The binder covers a surface of a bacterial HIT domain-containing protein where a strand runs beside a helix, forming a largely nonpolar patch edged by charged side chains. The binder itself is a 71-residue minibinder.

Target: MNPRRPPASGWELHPQLAADTHPVAHLGLSELRLMDDANHPWLILVPRVEGAIEWIDLDPAGQAELSAEITTVSRALQALFKPDKLNVAALGNMVPQLHIHVIARFRDDIAWPRPVWGSATARPYSAEMLVERVAALQAALGKATGTA

Starting design: DISFFKPDDPNIKTLKKLYKVIKESGDPLVQESALENFKFLYPQLKGKSPEELKEILKEIYKRIEEIEKKQ

Here is the predicted structure of the unmutated complex.
Amino acid sequence: MNPRRPPASGWELHPQLAADTHPVAHLGLSELRLMDDANHPWLILVPRVEGAIEWIDLDPAGQAELSAEITTVSRALQALFKPDKLNVAALGNMVPQLHIHVIARFRDDIAWPRPVWGSATARPYSAEMLVERVAALQAALGKATGTA
Amino acid sequence: DISFFKPDDPNIKTLKKLYKVIKESGDPLVQESALENFKFLYPQLKGKSPEELKEILKEIYKRIEEIEKKQ
């Protein structure tokens, strides 16, 4: 007699994403996390969908919710940092768990005009820098979600 | 009571930095922000006072030290 194991537990954040980031907020679909690189205001959205690798692994309702969350996060970055550009990207070559980058870019940032990947050594947040930036992001997100 | 905190919690790096702020910052506004950051991470912390949050974070930090000692 071979007892069946219970179904696999729900969604978990990939350990490498956990190691590379700091938590900011729990959105409706996604975890919002801050990349540990103070060179750029750099967020990732990680949909809490078990097994999701690609954007198209989400059903239409999930795709719509993720799009709305990217909009909310983008508006918060614009309000807080007044960037020259936003970069919005899904790569995943190193960590396949679906995650969307939203990055505030400036014409004088260390990587301009290149993508941030492969440009400069990451500059980890100090404890005080982290606390201040996360607080500012959370406040900006509160204003952005209040009109949704 | 910190039963909601698991040894593989994805926020250990962040929690250590929040505790460092509480212990070392001389700026009460930065300390308050760190406690709000902490409170925001776990629904179990909703409604806790700043004094309760400090004690809970201290307990979590001790737990993290125990975990890392065994690693």
């Amino acid at each position: 007699m071979n007892p069946r194991r219970p179904p696999a537990s729900g969604w978990e954040l990939h350990p490498q994403l956990a190691a590379d980031t700091h938590p900011v907020a729990h959105l409706g679909l996604s975890e919002l996390r801050l990349m540990d690189d103070a060179n750029h205001p750099w967020l990732i959205l990680v949909p809490r969908v078990e097994g999701a690798i690609e954007w198209i692994d989400l059903d239409p309702a999930g795709q719509a919710e993720l799009s709305a969350e990217i909009t909310t996060v983008s508006r918060a970055l614009q309000a807080l940092f007044k960037p020259d550009k936003l970069n919005v990207a899904a790569l995943g070559n190193m960590v396949p768990q679906l995650h969307i980058h939203v990055i505030a870019r400036f014409r004088d940032d260390i990587a301009w005009p290149r993508p941030v990947w492969g440009s400069a050594t990451a500059r980890p947040y100090s404890a005080e820098m982290l606390v201040e930036r996360v607080a500012a992001l959370q406040a900006a997100l509160g204003k952005a979600t209040g009109t949704a | 009571d910190i039963s909601f905190f698991k040894p593989d919690d994805p926020n250990i790096k962040t929690l250590k930095k929040l505790y460092k702020v509480i212990k070392e910052s001389g700026d009460p506004l930065v300390q308050e922000s760190a406690l709000e950051n902490f409170k925001f991470l776990y629904p179990q912390l909703k409604g806790k006072s700043p004094e309760e949050l400090k004690e809970i974070l201290k307990e979590i930090y001790k737990r993290i030290e125990e975990i890392e000692k065994k690693q």

The binder's first helix lies across target His22, Pro23 and Ala127, and the loop before it reaches target Arg33. Its second helix covers target Val131 and Val134 and extends to the strand at Ala25 and His26. All structures and binding effects described here come from a computer model, and none is measured. Each round mutates the working design, the best so far, and is compared with it.

## Round 1: Positions 21 and 65

V21I/E65K gives a predicted loss. Binder Val21 rests against target Ala127 and Glu128; isoleucine keeps Ala127 but trades Glu128 for Val131, and binder Ser25 loses its hydrogen bond to that glutamate. Position 65 lies away from the interface, so the disturbance around Glu128 is the likelier cause, though neither mutation is tested alone.

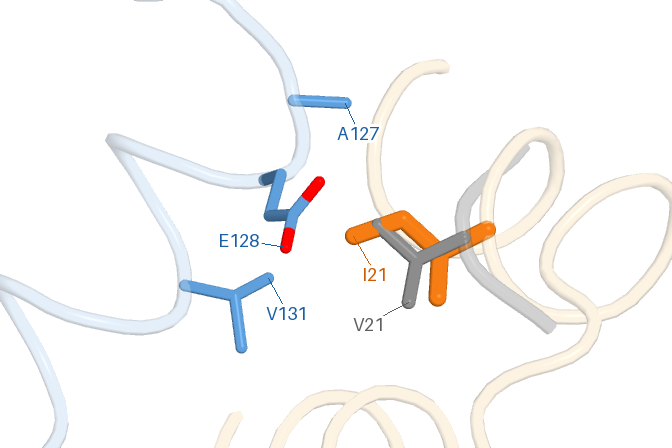
V21I beside target Ala127, Glu128 and Val131, with the old side chain gray, the new one orange and target residues blue. The close-ups each come from a single predicted structure, whose polar contacts are dashed; the description keeps to bonds found in a majority of the models.

## Round 2: The first helix

K17M/L18D/V21T is strongly disfavored by the calculation, which finds no reliable binding arrangement. Binder Lys17 had hydrogen-bonded to the backbone of target Tyr125, which a methionine side chain cannot replace in kind. The other two mutations make nonpolar helix positions charged or polar, and any of the three could contribute.

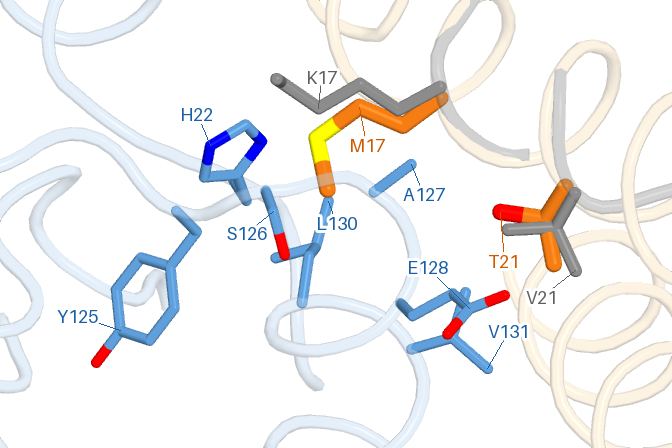
K17M and V21T, overlaid on the earlier pose, near target His22, Tyr125, Ala127 and Glu128.

## Round 3: Phenylalanine at 10

With P10F, predicted binding is much weaker. The backbone of binder Pro10 accepts a hydrogen bond from target Arg33, whereas phenylalanine lacks this bond and leans on target Leu13. Proline's rigidity may hold the loop in a suitable shape.

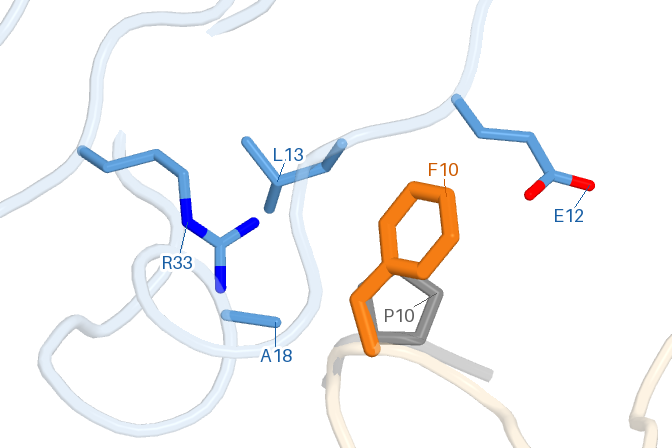
P10F with target Leu13, Ala18 and Arg33.

## Round 4: Leucine at 10

P10L is expected to reduce affinity sharply. Leucine reaches target Leu13 and Ala18, but the backbone bond to Arg33 disappears, and binder Asn11 lets go of target Pro23 and Arg33. Loop geometry appears to matter more here than added nonpolar contact.

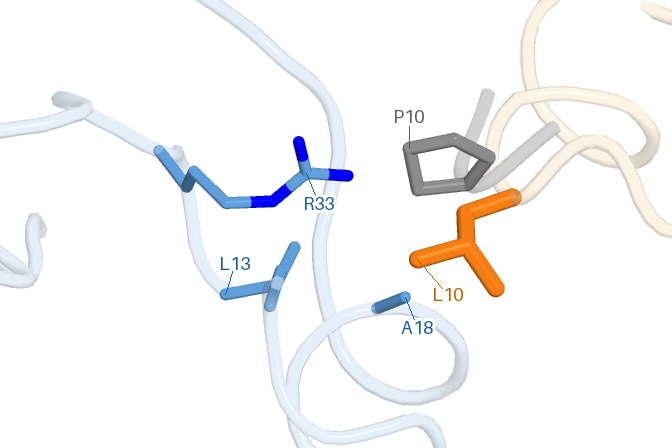
P10L with target Leu13, Ala18 and Arg33.

## Round 5: Three tyrosines

V21Y/S25Y/N37Y leaves predicted binding about the same. Binder Tyr21 adds contact with target Val131, and Tyr25 preserves the hydrogen bond to Glu128. Where binder Asn37 met only target Val134, tyrosine also reaches Leu130 and Pro23, hydrogen-bonding to the proline's backbone. Binder Asn11 loses its bond to target Arg33, which may offset these additions. The working design is unchanged.

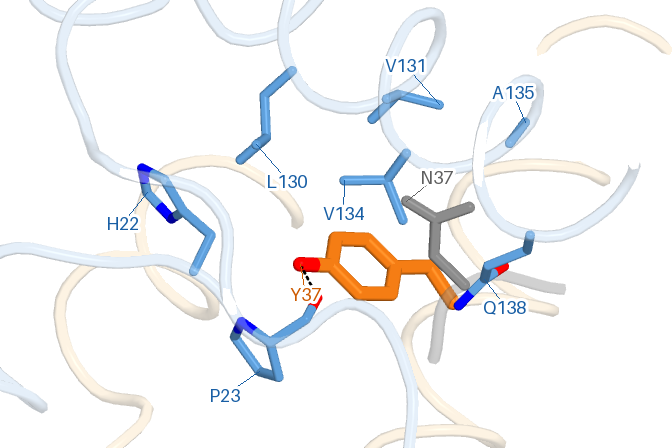
N37Y among target Pro23, Leu130 and Val134.

## Round 6: Positions 27 and 33

D27N/S33A yields a predicted gain and becomes the working design. The contacts offer little explanation: binder position 27 makes no lasting contact, and position 33 only grazes target Val131 before and after. Alanine may stabilize the second helix, and removing a negative charge may help near target Glu128 and Glu132.

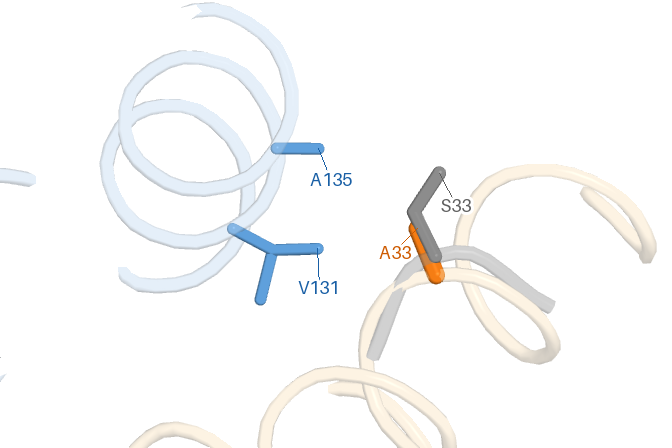
S33A near target Val131 and Ala135.

## Round 7: Positions 11, 17 and 21

N11W/K17V/V21W produces a large predicted loss, and the model cannot place the binder with confidence. The side chains of binder Asn11 and Lys17, which bonded to target Arg33 and Tyr125, are both replaced. Two bulky tryptophans may also crowd the interface, but the effects cannot be separated.

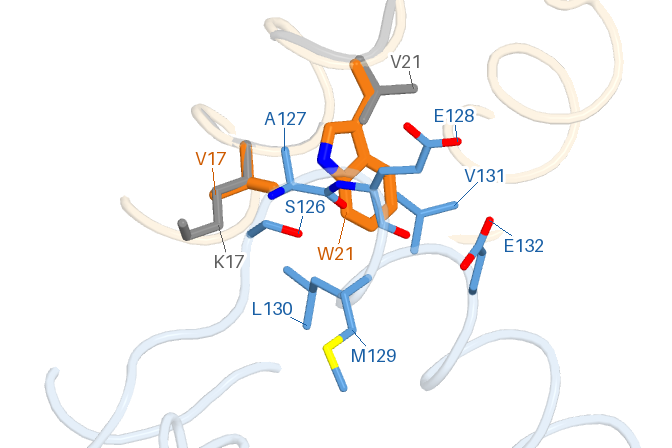
K17V and V21W, superimposed on the earlier pose, near target Ala127, Glu128, Leu130 and Val131.

## Round 8: Positions 18, 34 and 40

L18I/A34R/F40Y is heavily disfavored by the calculation, leaving the pose uncertain. Binder Leu18 had only brushed target Val131, Ala34 sat against it, and Phe40 lay on target Val24 and Ala25. A long, charged arginine seems a poor fit against Val131, although the other mutations may share the blame.

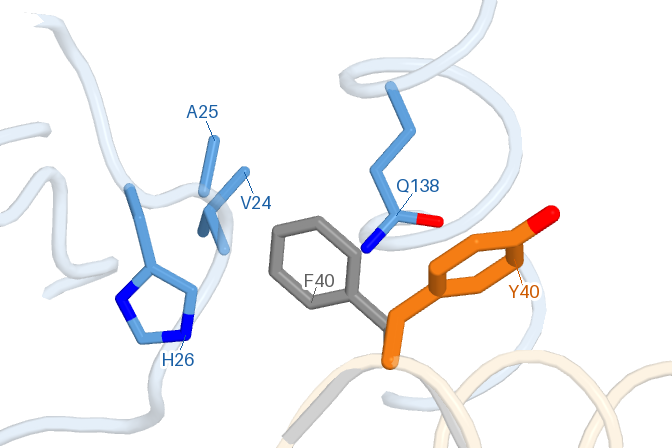
F40Y, laid onto the earlier pose, beside target Val24, Ala25, His26 and Gln138.

## Round 9: Isoleucine at 40

F40I is expected to enhance affinity and is carried forward. Binder Phe40 lay on target Val24 and Ala25, while the smaller isoleucine rests against Gln138. The position stays nonpolar, but this shift does not clearly account for the gain.

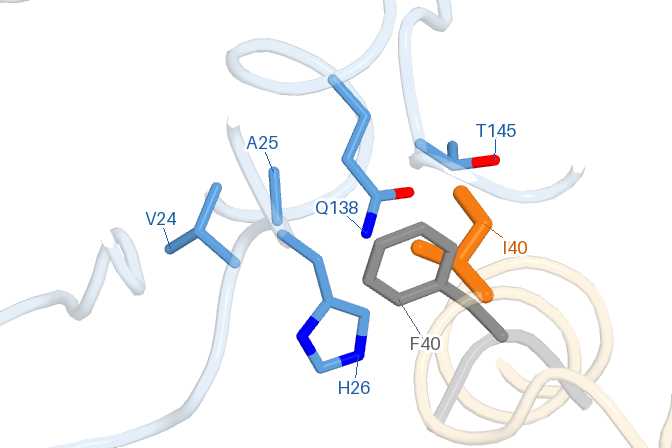
F40I with target Val24, Ala25, His26 and Gln138.

## Round 10: Positions 14, 37 and 40

Predicted binding is weaker with T14A/N37F/I40F. Binder Phe37 spreads over target Pro23, Leu130 and Val134, and Phe40 covers the strand from Pro23 to His26. Alanine, however, cannot make binder Thr14's hydrogen bond to target His22, and binder Leu41 loses its backbone bond to target His26. These losses may outweigh the extra packing.

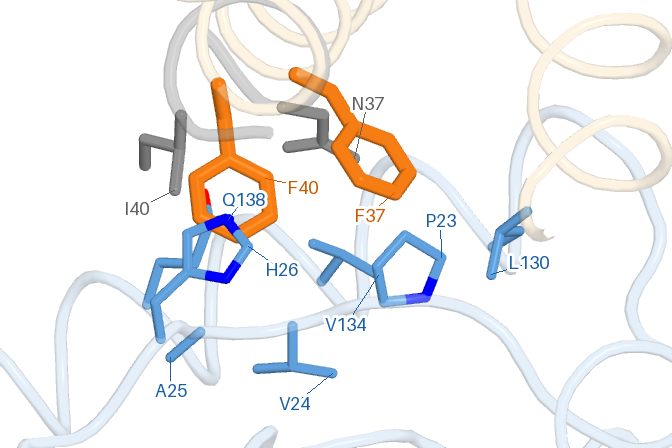
I40F and N37F along target Pro23 to His26, Leu130 and Val134.

## Round 11: Alanine at 14

T14A alone causes a large predicted loss. Alanine still touches target Pro23, but lacks the hydroxyl that bonds to His22. This points to that bond as an anchor, and suggests that the two phenylalanines of the previous round partly compensate for its absence.

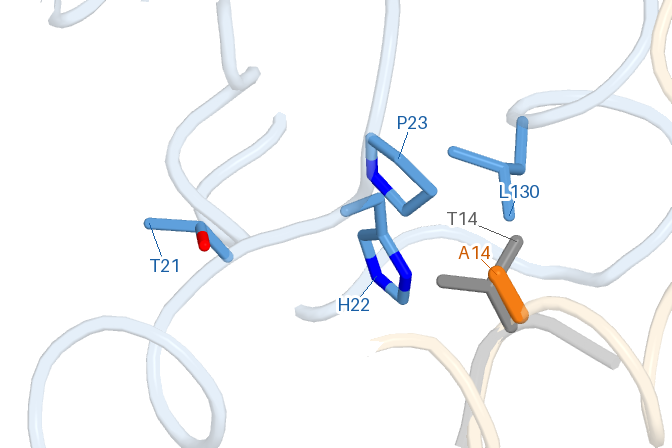
T14A beside target His22 and Pro23.

## Round 12: Positions 37, 40 and 46

N37Y/I40F/K46E is favored by the calculation and becomes the working design. Binder Tyr37 keeps asparagine's contact with target Val134 and adds packing and a hydrogen bond to the backbone of Pro23. Binder position 40 moves from target Gln138 to the stretch from Pro23 to His26, while position 46 stays clear of the target. Fuller coverage of the strand plausibly outweighs binder Asn11's lost contacts, though no single mutation can be credited.

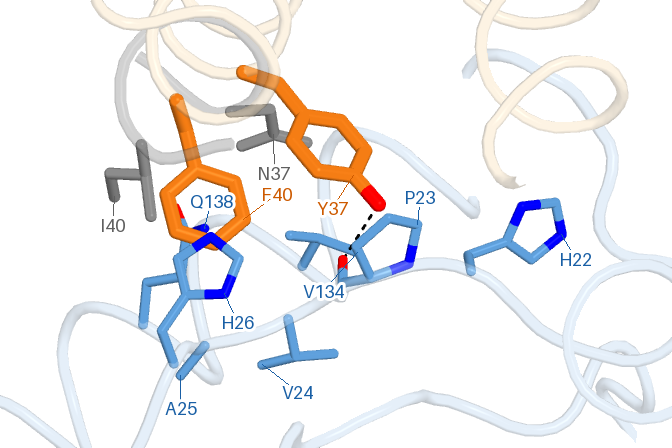
I40F and N37Y with target Pro23 to His26, Val134 and Gln138.

## Round 13: Leucine at 17

K17L makes no appreciable difference to predicted affinity and is not retained. Leucine gives up binder Lys17's hydrogen bond to target Tyr125 but still packs against Ala127 and Leu130, while binder Asn11 regains target Pro23 and Arg33. The nonpolar part of lysine may be what matters here.

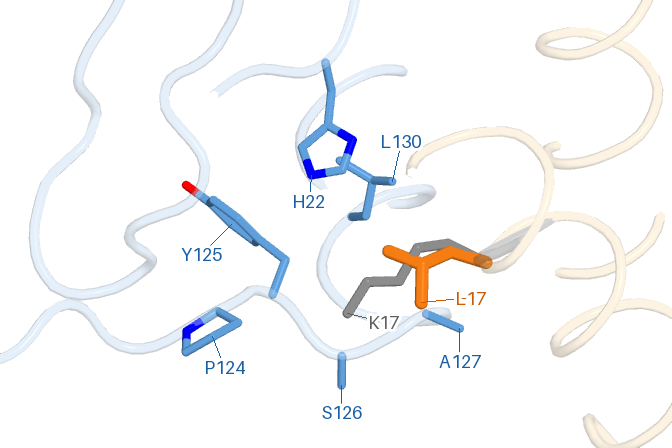
K17L near target Tyr125, Ala127 and Leu130.

## Round 14: Glutamine at 37

The calculation is essentially indifferent to Y37Q, so tyrosine stays. Glutamine keeps contact with target Val134 but turns from Pro23 to Val131, hydrogen-bonding to its backbone. Binder Asn11 again recovers its contacts. A ring seems dispensable if the side chain can both pack and form a hydrogen bond.

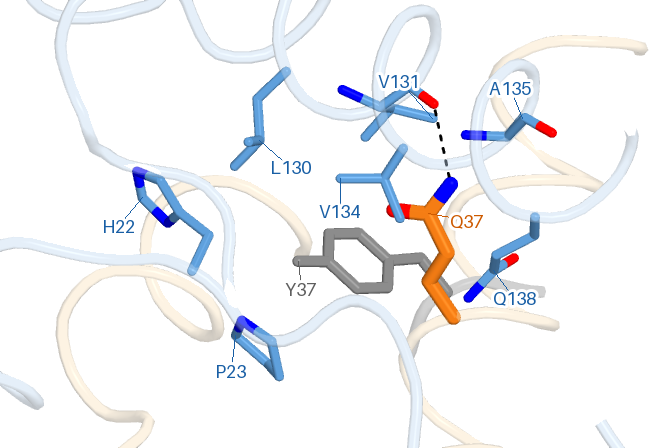
Y37Q among target Pro23, Val131 and Val134.

## Round 15: Positions 10, 11 and 41

P10R/N11Q/L41R is expected to reduce affinity greatly, and no dependable pose emerges. Binder Pro10 and Asn11 had only light contact with the target, while Leu41 packed against target Pro23. Losing the proline, adding positive charge near target Arg33 and placing arginine on a nonpolar patch are all possible causes.

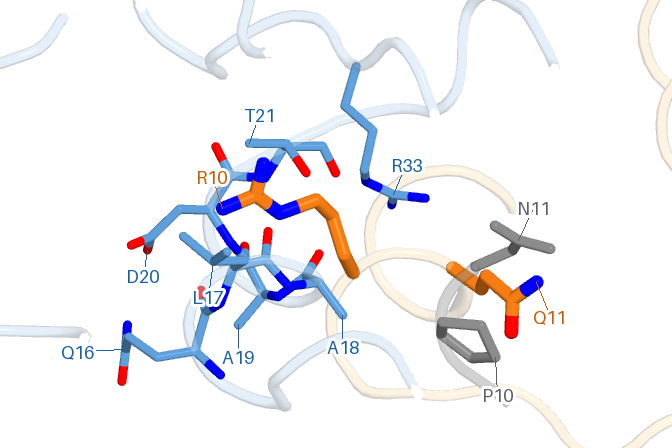
P10R and N11Q, overlaid on the earlier pose, near target Ala18, Ala19 and Arg33.

## Round 16: Positions 26, 37 and 40

G26A/Y37A/F40Y results in a predicted loss. Binder Ala37 gives up tyrosine's hold on target Pro23 and only skims Val134 and Gln138. Binder Tyr40 meets target Ala25 and Gln138, covering less of the strand than phenylalanine, and position 26 makes no stable contact. The thinner packing probably contributes.

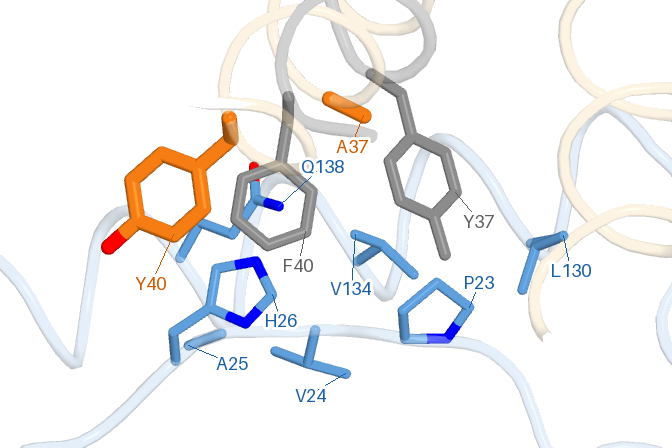
F40Y and Y37A with target Pro23 to His26, Val134 and Gln138.

## What the target asks of a binder

The best design overall comes from round 12 and carries D27N/S33A/N37Y/K46E, with Phe40 restored. Its interface is modelled with confidence, and its predicted binding is far stronger than that of the starting design.

Final design: DISFFKPDDPNIKTLKKLYKVIKESGNPLVQEAALEYFKFLYPQLEGKSPEELKEILKEIYKRIEEIEKKQ

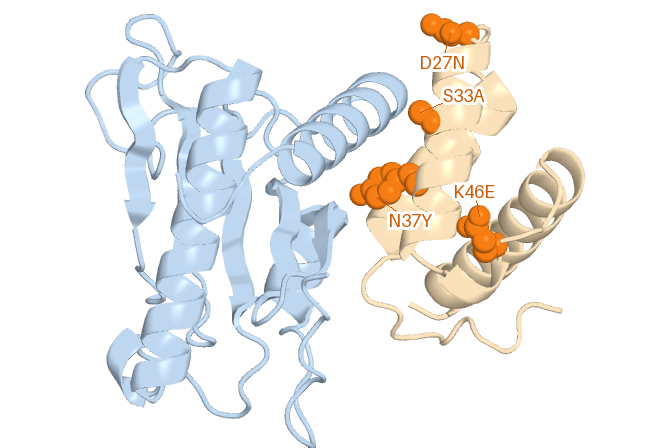
The final complex, with the target pale blue, the binder pale orange and side chains that differ from the start as orange spheres.

The predictions favor keeping binder Thr14 for its hydrogen bond to target His22, and Pro10, probably for the shape of its loop. Binder Lys13, never varied, adds a salt bridge to target Asp36. Along the target helix, binder Val21, Val30 and Ala34 supply compact nonpolar surfaces, Ser25 bonds to target Glu128, and position 17 accepts lysine or leucine against target Ala127 and Leu130.

Between target Pro23 and Val134, the predictions favor a side chain at binder position 37 that can pack and hydrogen-bond, such as tyrosine or glutamine. Binder position 40 suits a nonpolar residue, isoleucine or phenylalanine depending on its neighbors, and Leu41 covers target Pro23. The clearest changes to avoid are bulky replacements for Pro10 and removal of the Thr14 hydroxyl. Charges at binder positions 18, 34 and 41, and alanine at 37, also accompany predicted losses, though only in combination with other mutations.